# Nanobody variants against Perkinsus cofilin

The target is cofilin from Perkinsus: MACSGVVADGDCIVSYNNLKLKHDKRYIIYAFTPDNKRIVIESEGTKDKTYDDFKQALLASHEPRYAVVDFEFEHDESGAKQEKVLFIFWSPDTAPVKRKMLFASSKDAIRKPLDGVYQEIQCNDEGDLLFEEIKKKVQK

The starting nanobody, numbered sequentially along its chain: QLQLVESGGGLVQAGGSLRLSCTASGSTDVMGWFRQGPGKEREFVAYIDLDDGSTYYADSVKGRFTISRDNAKNTLYLQMNSLKSEDTAVYYCAAASDDIEHALVWGKGTRVTVSS

Structure prediction before any mutation:
Amino acid sequence: MACSGVVADGDCIVSYNNLKLKHDKRYIIYAFTPDNKRIVIESEGTKDKTYDDFKQALLASHEPRYAVVDFEFEHDESGAKQEKVLFIFWSPDTAPVKRKMLFASSKDAIRKPLDGVYQEIQCNDEGDLLFEEIKKKVQK
Amino acid sequence: QLQLVESGGGLVQAGGSLRLSCTASGSTDVMGWFRQGPGKEREFVAYIDLDDGSTYYADSVKGRFTISRDNAKNTLYLQMNSLKSEDTAVYYCAAASDDIEHALVWGKGTRVTVSS
């Protein structure tokens, strides 16, 4: 299912489940260990972090990342405040192509164990990460 | 612009074999195969690093599928042996080059149907 030999650390799944069930975090960002064998938590944001804080954290490395974010918004038609747990596949157009292939080929190692993700969204540039662009995709 | 054209898909009985081809219109640093089964998300099959020839496979196909490349023809192959019904999917070629394109470029796909 994933690239042979790539596994996500158990902490990746535990932290996600806490975000989903306890609502204790705004986001989790995942990256590879230097040997490209394991997916680990790179950083986490507490619930007081904003979507812009998440975006800045994701952009900092200039490399691909996987992430989960608790996305809060007001629905355009109803005005209802909603929270949706999103899986973001960040694959910036400027990243080295072999890094992009590594992340694309390994995604299932982290994505499949994460039960209850509302939507998976691939983002390739900063425009794709704009709050209003994500909101449009989530409200469809 | 980099273009990818897949071929070689078709209907085959379980236990059979097929060879897929993907021809690239330009220089590539990495090439691979992904597939999308009915009602499923696209999943990784295999890729090859074109600098050193290293190959990588999904666990579900390891030992049954072989990825290879003909540099002279700029063509990527996927030899699929011992096919199973769960291998039924549209198979997509993917490639990228740091020189020209930063995003992975995808082909239109070639359909493989494995009948029991």

Every structure and every effect on binding described here comes from computation, and none has been measured.

## Trial 1: Asp98 to Lys, Ala103 to Tyr, Leu104 to Ile

What do these mutations in CDR3, the binder's third binding loop, do to the starting design?

Result: Predicted binding is weaker. Binder Asp98 rests against target Val97 and hydrogen-bonds to its backbone, whereas lysine hardly reaches it. Binder Ile104 loses leucine's packing against target Met101, Tyr103 adds little, and His102 loses its backbone hydrogen bond to target Lys100. Any of the lost contacts could contribute.

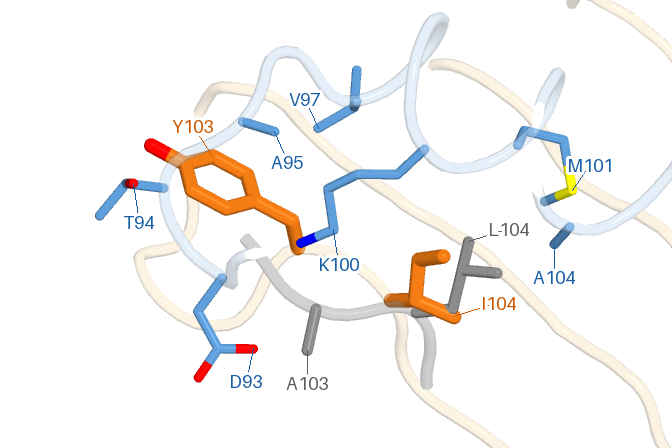
Ala103 to Tyr and Leu104 to Ile near target Asp93, Lys100 and Met101, with old side chains gray, new ones orange and target residues blue. The close-ups each come from a single predicted structure, whose polar contacts are dashed; the text follows the consensus of the predictions, so the two can differ.

## Trial 2: Asp51 to Thr, Tyr56 to Phe, Glu101 to Tyr

How does the binder respond when two acids become neutral and a tyrosine loses its hydroxyl?

Result: Predicted affinity is about the same, so the start remains the running best. In CDR2, Thr51 replaces a salt bridge to target Lys98 with a hydrogen bond, which may compensate. Binder Phe56 still lies against target Cys3, and neither side chain at binder position 101 makes a steady contact.

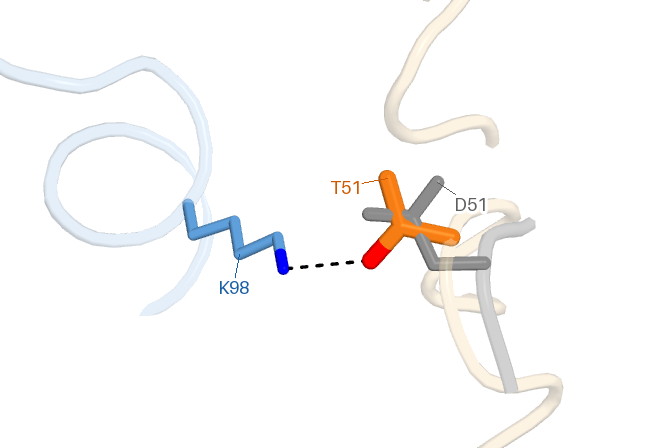
Asp51 to Thr beside target Lys98.

## Trial 3: Asp98 to Met

What happens when methionine replaces this CDR3 aspartate?

Result: The predicted effect is negative. The variant cannot be placed reliably on the target, so its contacts are unknown. Methionine cannot reproduce aspartate's hydrogen bond to the backbone of target Val97, which suggests that this bond matters. Backbone amides near the start of a helix, as here, often suit a short hydrogen-bond acceptor.

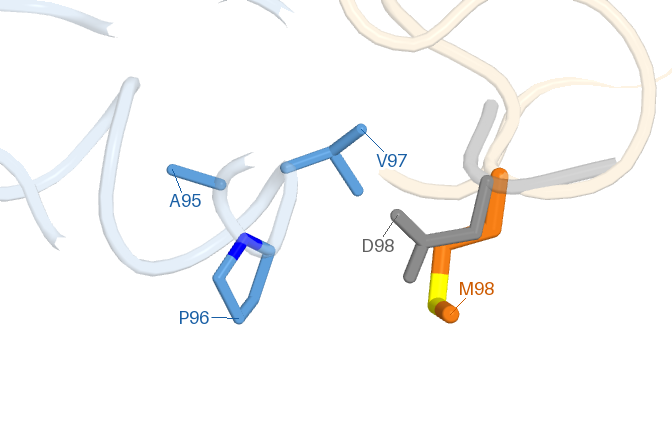
Asp98 to Met near target Ala95, Pro96 and Val97.

## Trial 4: Asp29 to Tyr, Asp49 to Glu, Asp51 to Tyr

What follows from enlarging three side chains across CDR1 and CDR2?

Result: Predicted affinity falls sharply. Originally, binder Asp29 touches target Val97, while Asp49 and Asp51 form salt bridges with target Lys98. The larger residues may crowd this end of the target helix, but the modelled complex is too uncertain to show it.

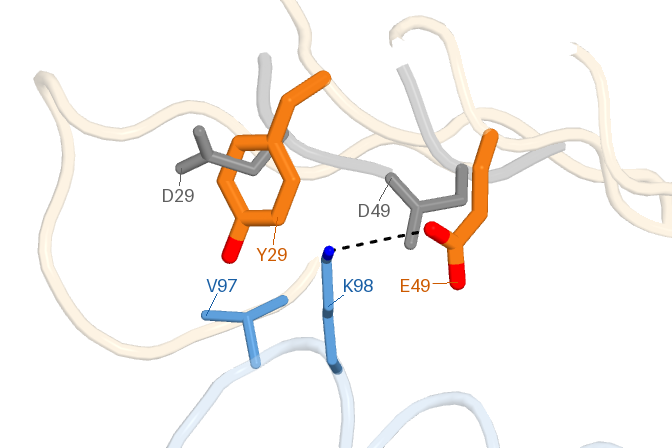
Asp29 to Tyr and Asp49 to Glu near target Val97 and Lys98.

## Trial 5: Ala96 to Gly

What does removing one methyl group from CDR3 do?

Result: Predicted binding is stronger, and Gly96 enters the running best. Most of alanine's contact with target Val97 disappears, but binder Asp98 now meets target Pro96, and binder Leu104 meets target Lys100. The smaller, more flexible glycine may let its neighbours settle closer.

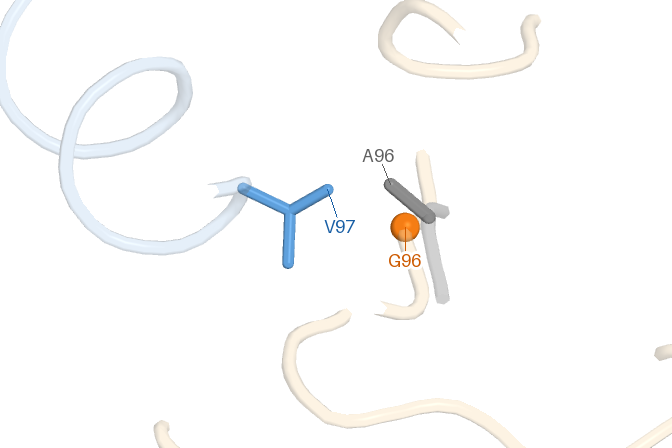
Ala96 to Gly beside target Val97.

## Trial 6: Ser97 to Asp, Asp98 to Glu, His102 to Asn

How do three polar swaps in CDR3 compare with the running best?

Result: This is a predicted loss. Binder Glu98 keeps the charge but loses the hydrogen bond to target Val97 and the close fit against target Pro96 and Val97. Binder Asn102 keeps its backbone bond and adds contact with target Thr94, while Asp97 stays peripheral. Glutamate's extra length is a plausible cause, though it is not tested alone.

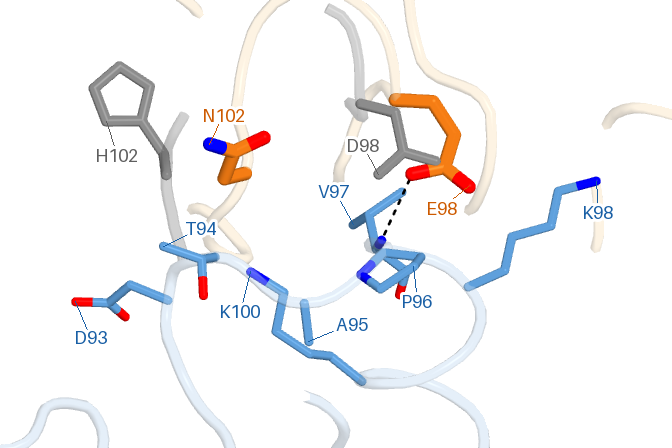
His102 to Asn and Asp98 to Glu near target Thr94, Pro96, Val97 and Lys100.

## Trial 7: Tyr56 to Arg, Gly96 to Asp, Leu104 to Ile

What is the effect of two new charges and a differently branched side chain?

Result: Predicted binding is much weaker. The binder shifts, with its Arg56 reaching target Asn36 and Leu102, and its Asp96 and Ile104 lying against target Val97. Binder positions 34 and 104 let go of target Met101, and binder Asp98 loses its hydrogen bond. The new contacts appear to be a poor trade for these central ones.

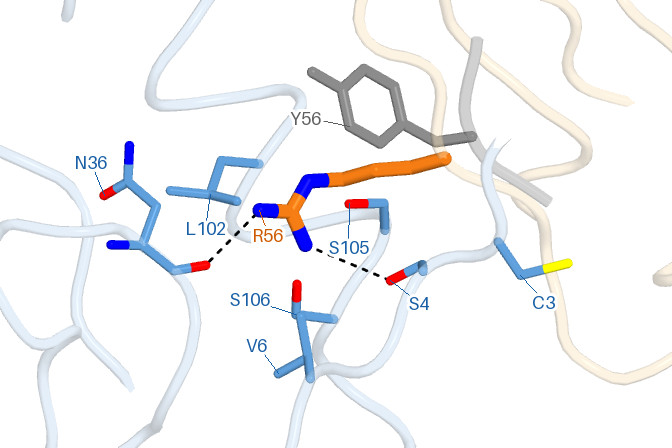
Tyr56 to Arg near target Cys3, Asn36 and Leu102.

## Trial 8: Met31 to Val, Asp51 to Trp, Ala94 to Phe

How does the design fare with valine just after CDR1 and aromatic rings in CDR2 and CDR3?

Result: The predicted loss is large. In the running best, Met31 and Ala94 only graze target Met101, and Asp51 pairs with target Lys98. The variant has no dependable placement, so contacts cannot identify the mutation responsible.

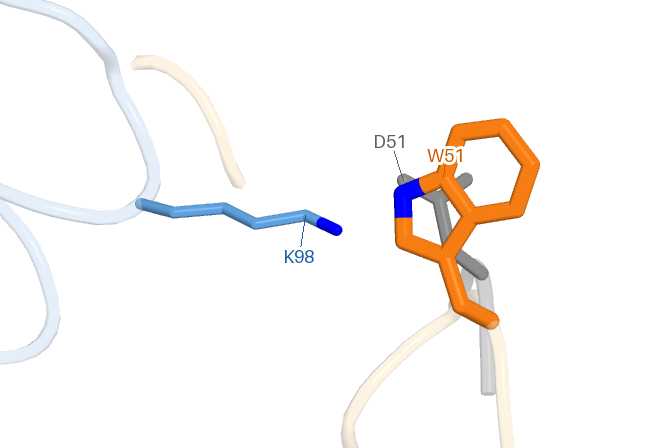
Asp51 to Trp beside target Lys98, with the variant laid onto the earlier design's pose.

## Trial 9: Asp51 to Val

What if this CDR2 acid becomes a small hydrophobic residue?

Result: Predicted affinity rises, and Val51 is carried forward with Gly96. The salt bridge from position 51 to target Lys98 disappears, and valine makes no steady contact in this model. Elsewhere, binder Ala103 gains a backbone hydrogen bond to target Asp93, while binder Asp98 loses contact with target Pro96. Since binder Asp49 already pairs with the lysine, a second acid may be unnecessary, and the gain may be indirect.

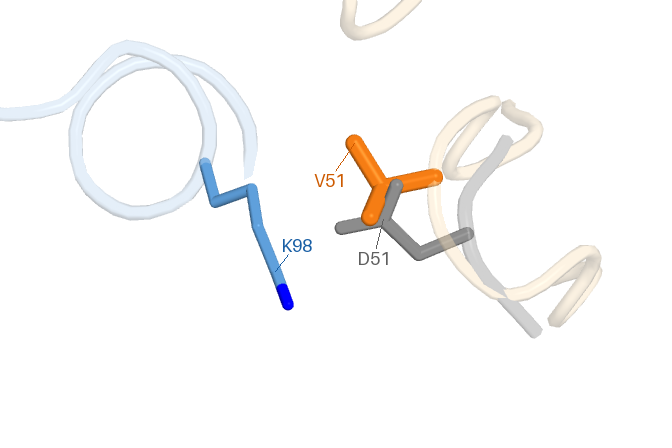
Asp51 to Val beside target Lys98.

## Trial 10: Leu104 to Tyr

How does an aromatic ring compare with leucine near the end of CDR3?

Result: The variant is expected to be a much weaker binder. Tyrosine contacts target Lys100 and Met101 as leucine does, but binder Ala103 loses its backbone bond to target Asp93. The larger, flatter side chain may displace the loop, although the contacts do not fully explain so large a drop.

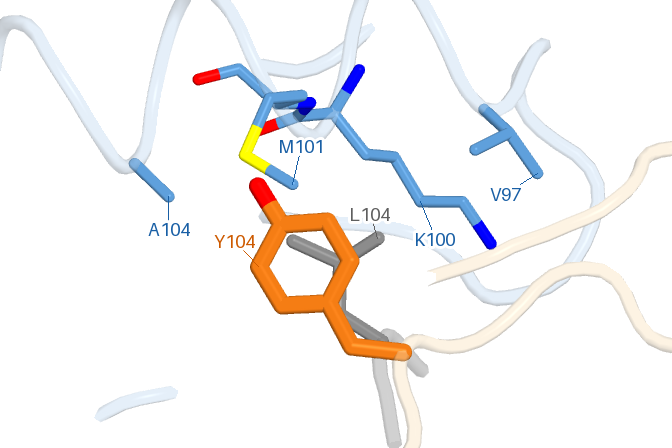
Leu104 to Tyr among target Val97, Lys100, Met101 and Ala104.

## Trial 11: Tyr47 to His, Ala103 to Trp, Leu104 to Lys

What comes of combining a mutation just before CDR2 with two in CDR3?

Result: The predicted effect is strongly negative. Beforehand, binder Tyr47 covers target Met101 and Ser105, Leu104 covers target Lys100 and Met101, and Ala103 bonds to target Asp93. No trustworthy arrangement emerges for the variant. A smaller polar ring and a charged lysine plausibly make poor partners for the target's methionine, but the tryptophan could also contribute.

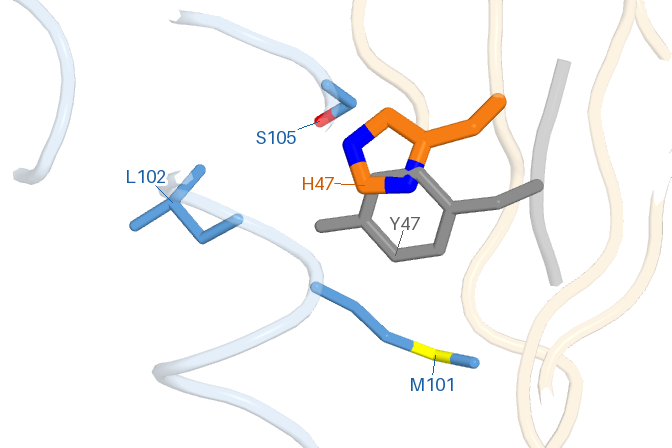
Tyr47 to His near target Met101, Leu102 and Ser105.

## Trial 12: Glu101 to Arg

What does reversing this CDR3 charge do?

Result: Predicted binding is essentially unchanged, and Glu101 stays. Glutamate only brushes target Asp93 and Thr94, whereas arginine lies along target Thr94, Ala95 and Pro96 and hydrogen-bonds to the threonine's backbone. The cost of ordering a long, flexible side chain may offset the added contacts.

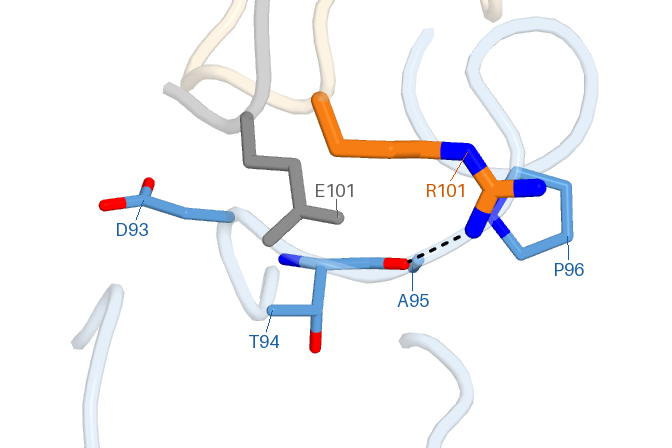
Glu101 to Arg beside the target loop from Asp93 to Pro96.

## Trial 13: Glu101 to His

How does histidine fare at the same position?

Result: The predicted effect is neutral, and the running best stands. Like glutamate, histidine has only slight contact with target Asp93 and Thr94. This binder position appears to tolerate varied chemistry.

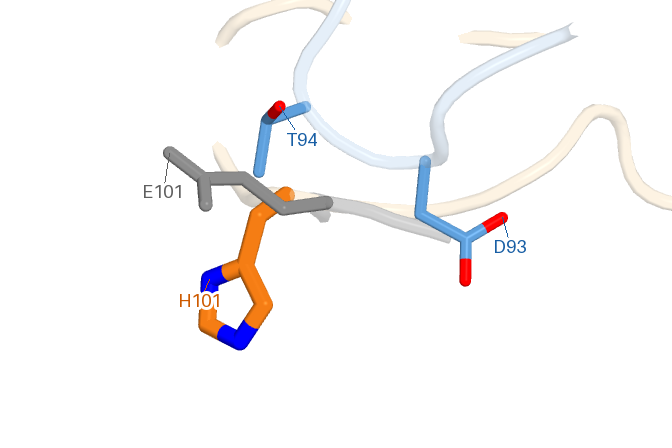
Glu101 to His near target Asp93 and Thr94.

## Trial 14: Thr55 to Ile

What happens when the threonine at the end of CDR2 becomes hydrophobic?

Result: Predicted affinity falls. Neither residue touches the target steadily, yet binder Ala103 loses its bond to target Asp93 while binder Asp98 regains contact with target Pro96. The effect is presumably indirect, perhaps through the shape of CDR2.

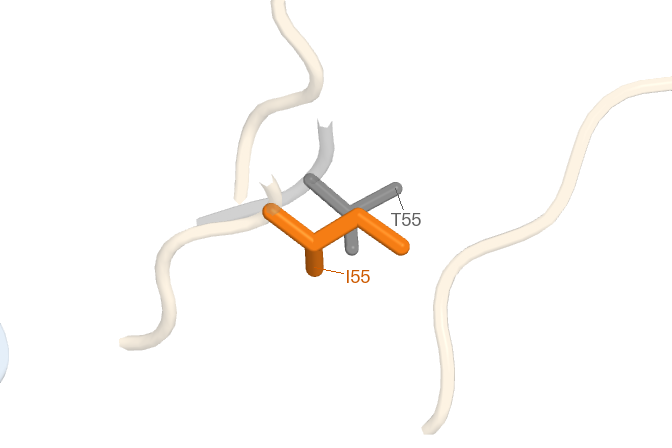
Thr55 to Ile, with no target residue close enough to be drawn.

## Trial 15: Asp49 to Glu, Ala94 to Phe, Asp98 to Ile

How does a longer acid in CDR2 combine with two large hydrophobic residues in CDR3?

Result: Predicted binding is far weaker. The running best uses Asp49 for a salt bridge to target Lys98 and Asp98 for a hydrogen bond to target Val97, while the variant's placement is uncertain. Isoleucine cannot make that hydrogen bond, so trial 3 makes it a suspect, without clearing the other mutations.

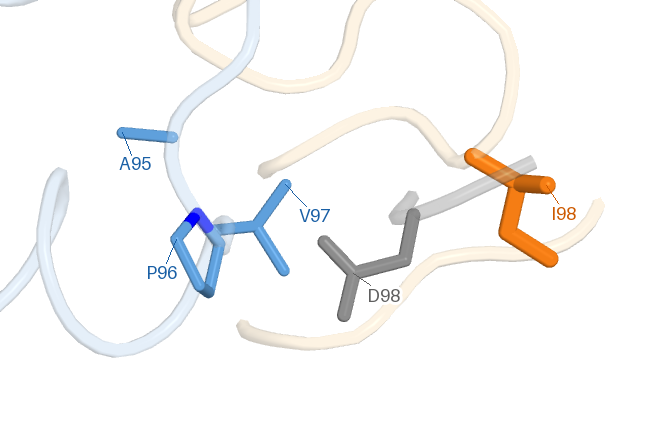
Asp98 to Ile near target Ala95, Pro96 and Val97, with the variant laid onto the earlier design's pose.

## Trial 16: Met31 to Gly, Ala94 to Tyr, His102 to Lys

What if the side chain just after CDR1 is removed while CDR3 takes a tyrosine and a lysine?

Result: This is a predicted gain, and all three mutations join the running best. Binder Tyr94 presses against target Met101, which alanine scarcely reaches. Binder Lys102 preserves the backbone bond to target Lys100, and Leu104 adds contact with target Val97, although Ala103 loses its bond to target Asp93.

Binder Gly31 may make room for the ring. That would fit the predicted losses when Phe94 accompanies Val31 or Met31, but no variant isolates the pairing.

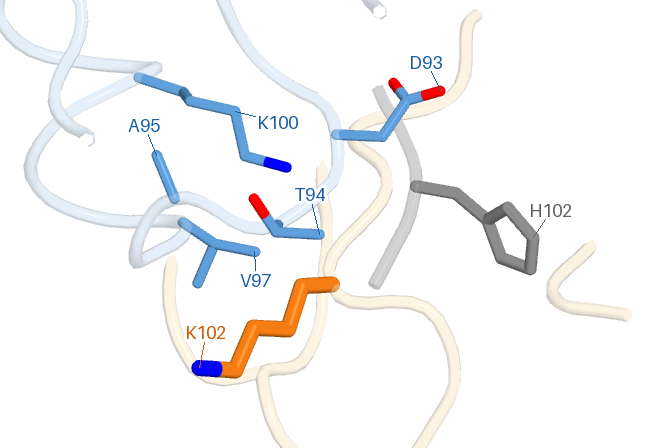
His102 to Lys near target Asp93, Thr94 and Lys100, with the old binder laid onto the new pose.

## Trial 17: Lys102 to Tyr

How does tyrosine compare with the new CDR3 lysine?

Result: Predicted affinity holds about level, so Lys102 remains. Tyrosine adds contact with target Thr94 and Pro96 and keeps the backbone bond to target Lys100. Histidine, asparagine and lysine also support that bond, suggesting that the main chain matters most here.

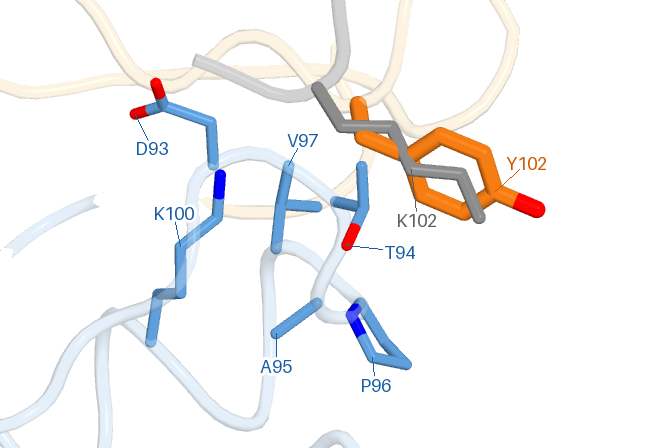
Lys102 to Tyr near target Thr94, Pro96 and Lys100.

## Trial 18: Asp49 to Glu

What does lengthening this CDR2 acid do on its own?

Result: Predicted binding is about the same, and Asp49 is retained. Aspartate forms a salt bridge with target Lys98, whereas glutamate makes only glancing contact. The bridge therefore seems dispensable in this background, which hints that the large predicted losses in trials 4 and 15 involve the accompanying mutations.

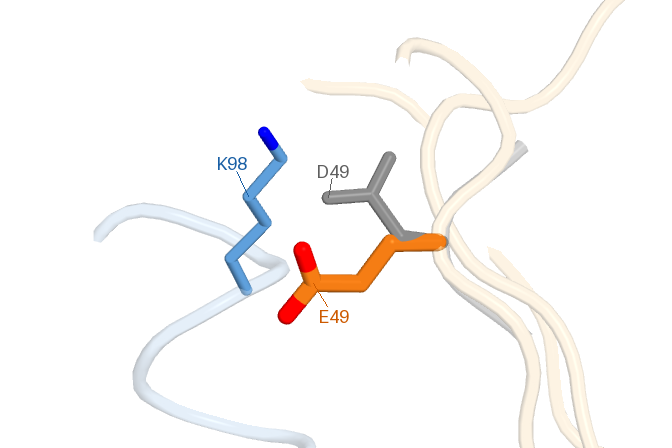
Asp49 to Glu beside target Lys98.

## The overall best design

The best design is the variant from trial 16: QLQLVESGGGLVQAGGSLRLSCTASGSTDVGGWFRQGPGKEREFVAYIDLVDGSTYYADSVKGRFTISRDNAKNTLYLQMNSLKSEDTAVYYCYAGSDDIEKALVWGKGTRVTVSS

It carries Met31 to Gly, Asp51 to Val, Ala94 to Tyr, Ala96 to Gly and His102 to Lys, and is expected to be a much stronger binder than the start. Its interface is predicted with confidence.

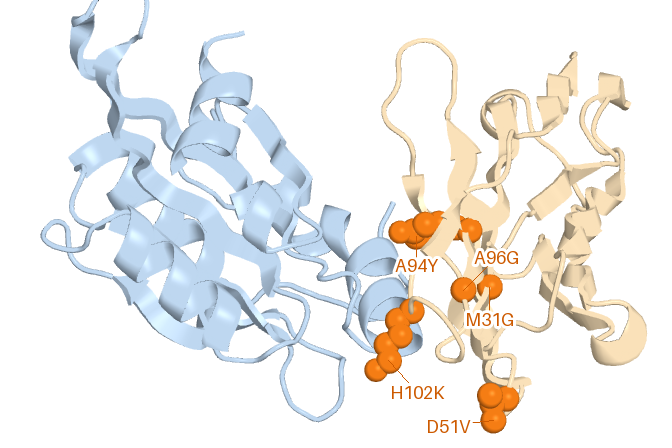
The whole final complex, with the target pale blue, the binder pale orange and side chains that differ from the start as orange spheres.

## What this target wants from a binder

The predictions favor hydrophobic and aromatic cover for the target helix around Met101, supplied by binder Val30, Phe34, Tyr47, Tyr94 and Leu104. Tyr94 is supported only in combination with Gly31 and Lys102. The target's N-terminal loop provides a second patch, where binder Phe44 and Tyr56 contact target Cys3, and binder Asp59 and the backbone of Tyr57 hydrogen-bond to target Ser4.

In CDR3, they favor glycine at 96, a short aspartate at 98 to meet the backbone of target Val97, and a backbone bond from position 102 to target Lys100. Near target Lys98, compact Val51, which touches it in the final model, is preferred to a second aspartate, while binder position 49 accepts either acid. Extra contacts from binder positions 101 and 102 bring no clear predicted gain.

The predictions argue against replacing binder Asp98, placing tyrosine at 104 or placing isoleucine at 55. Large aromatics at binder position 51 and isoleucine or lysine at 104 also merit caution, although their predicted losses come only alongside other mutations.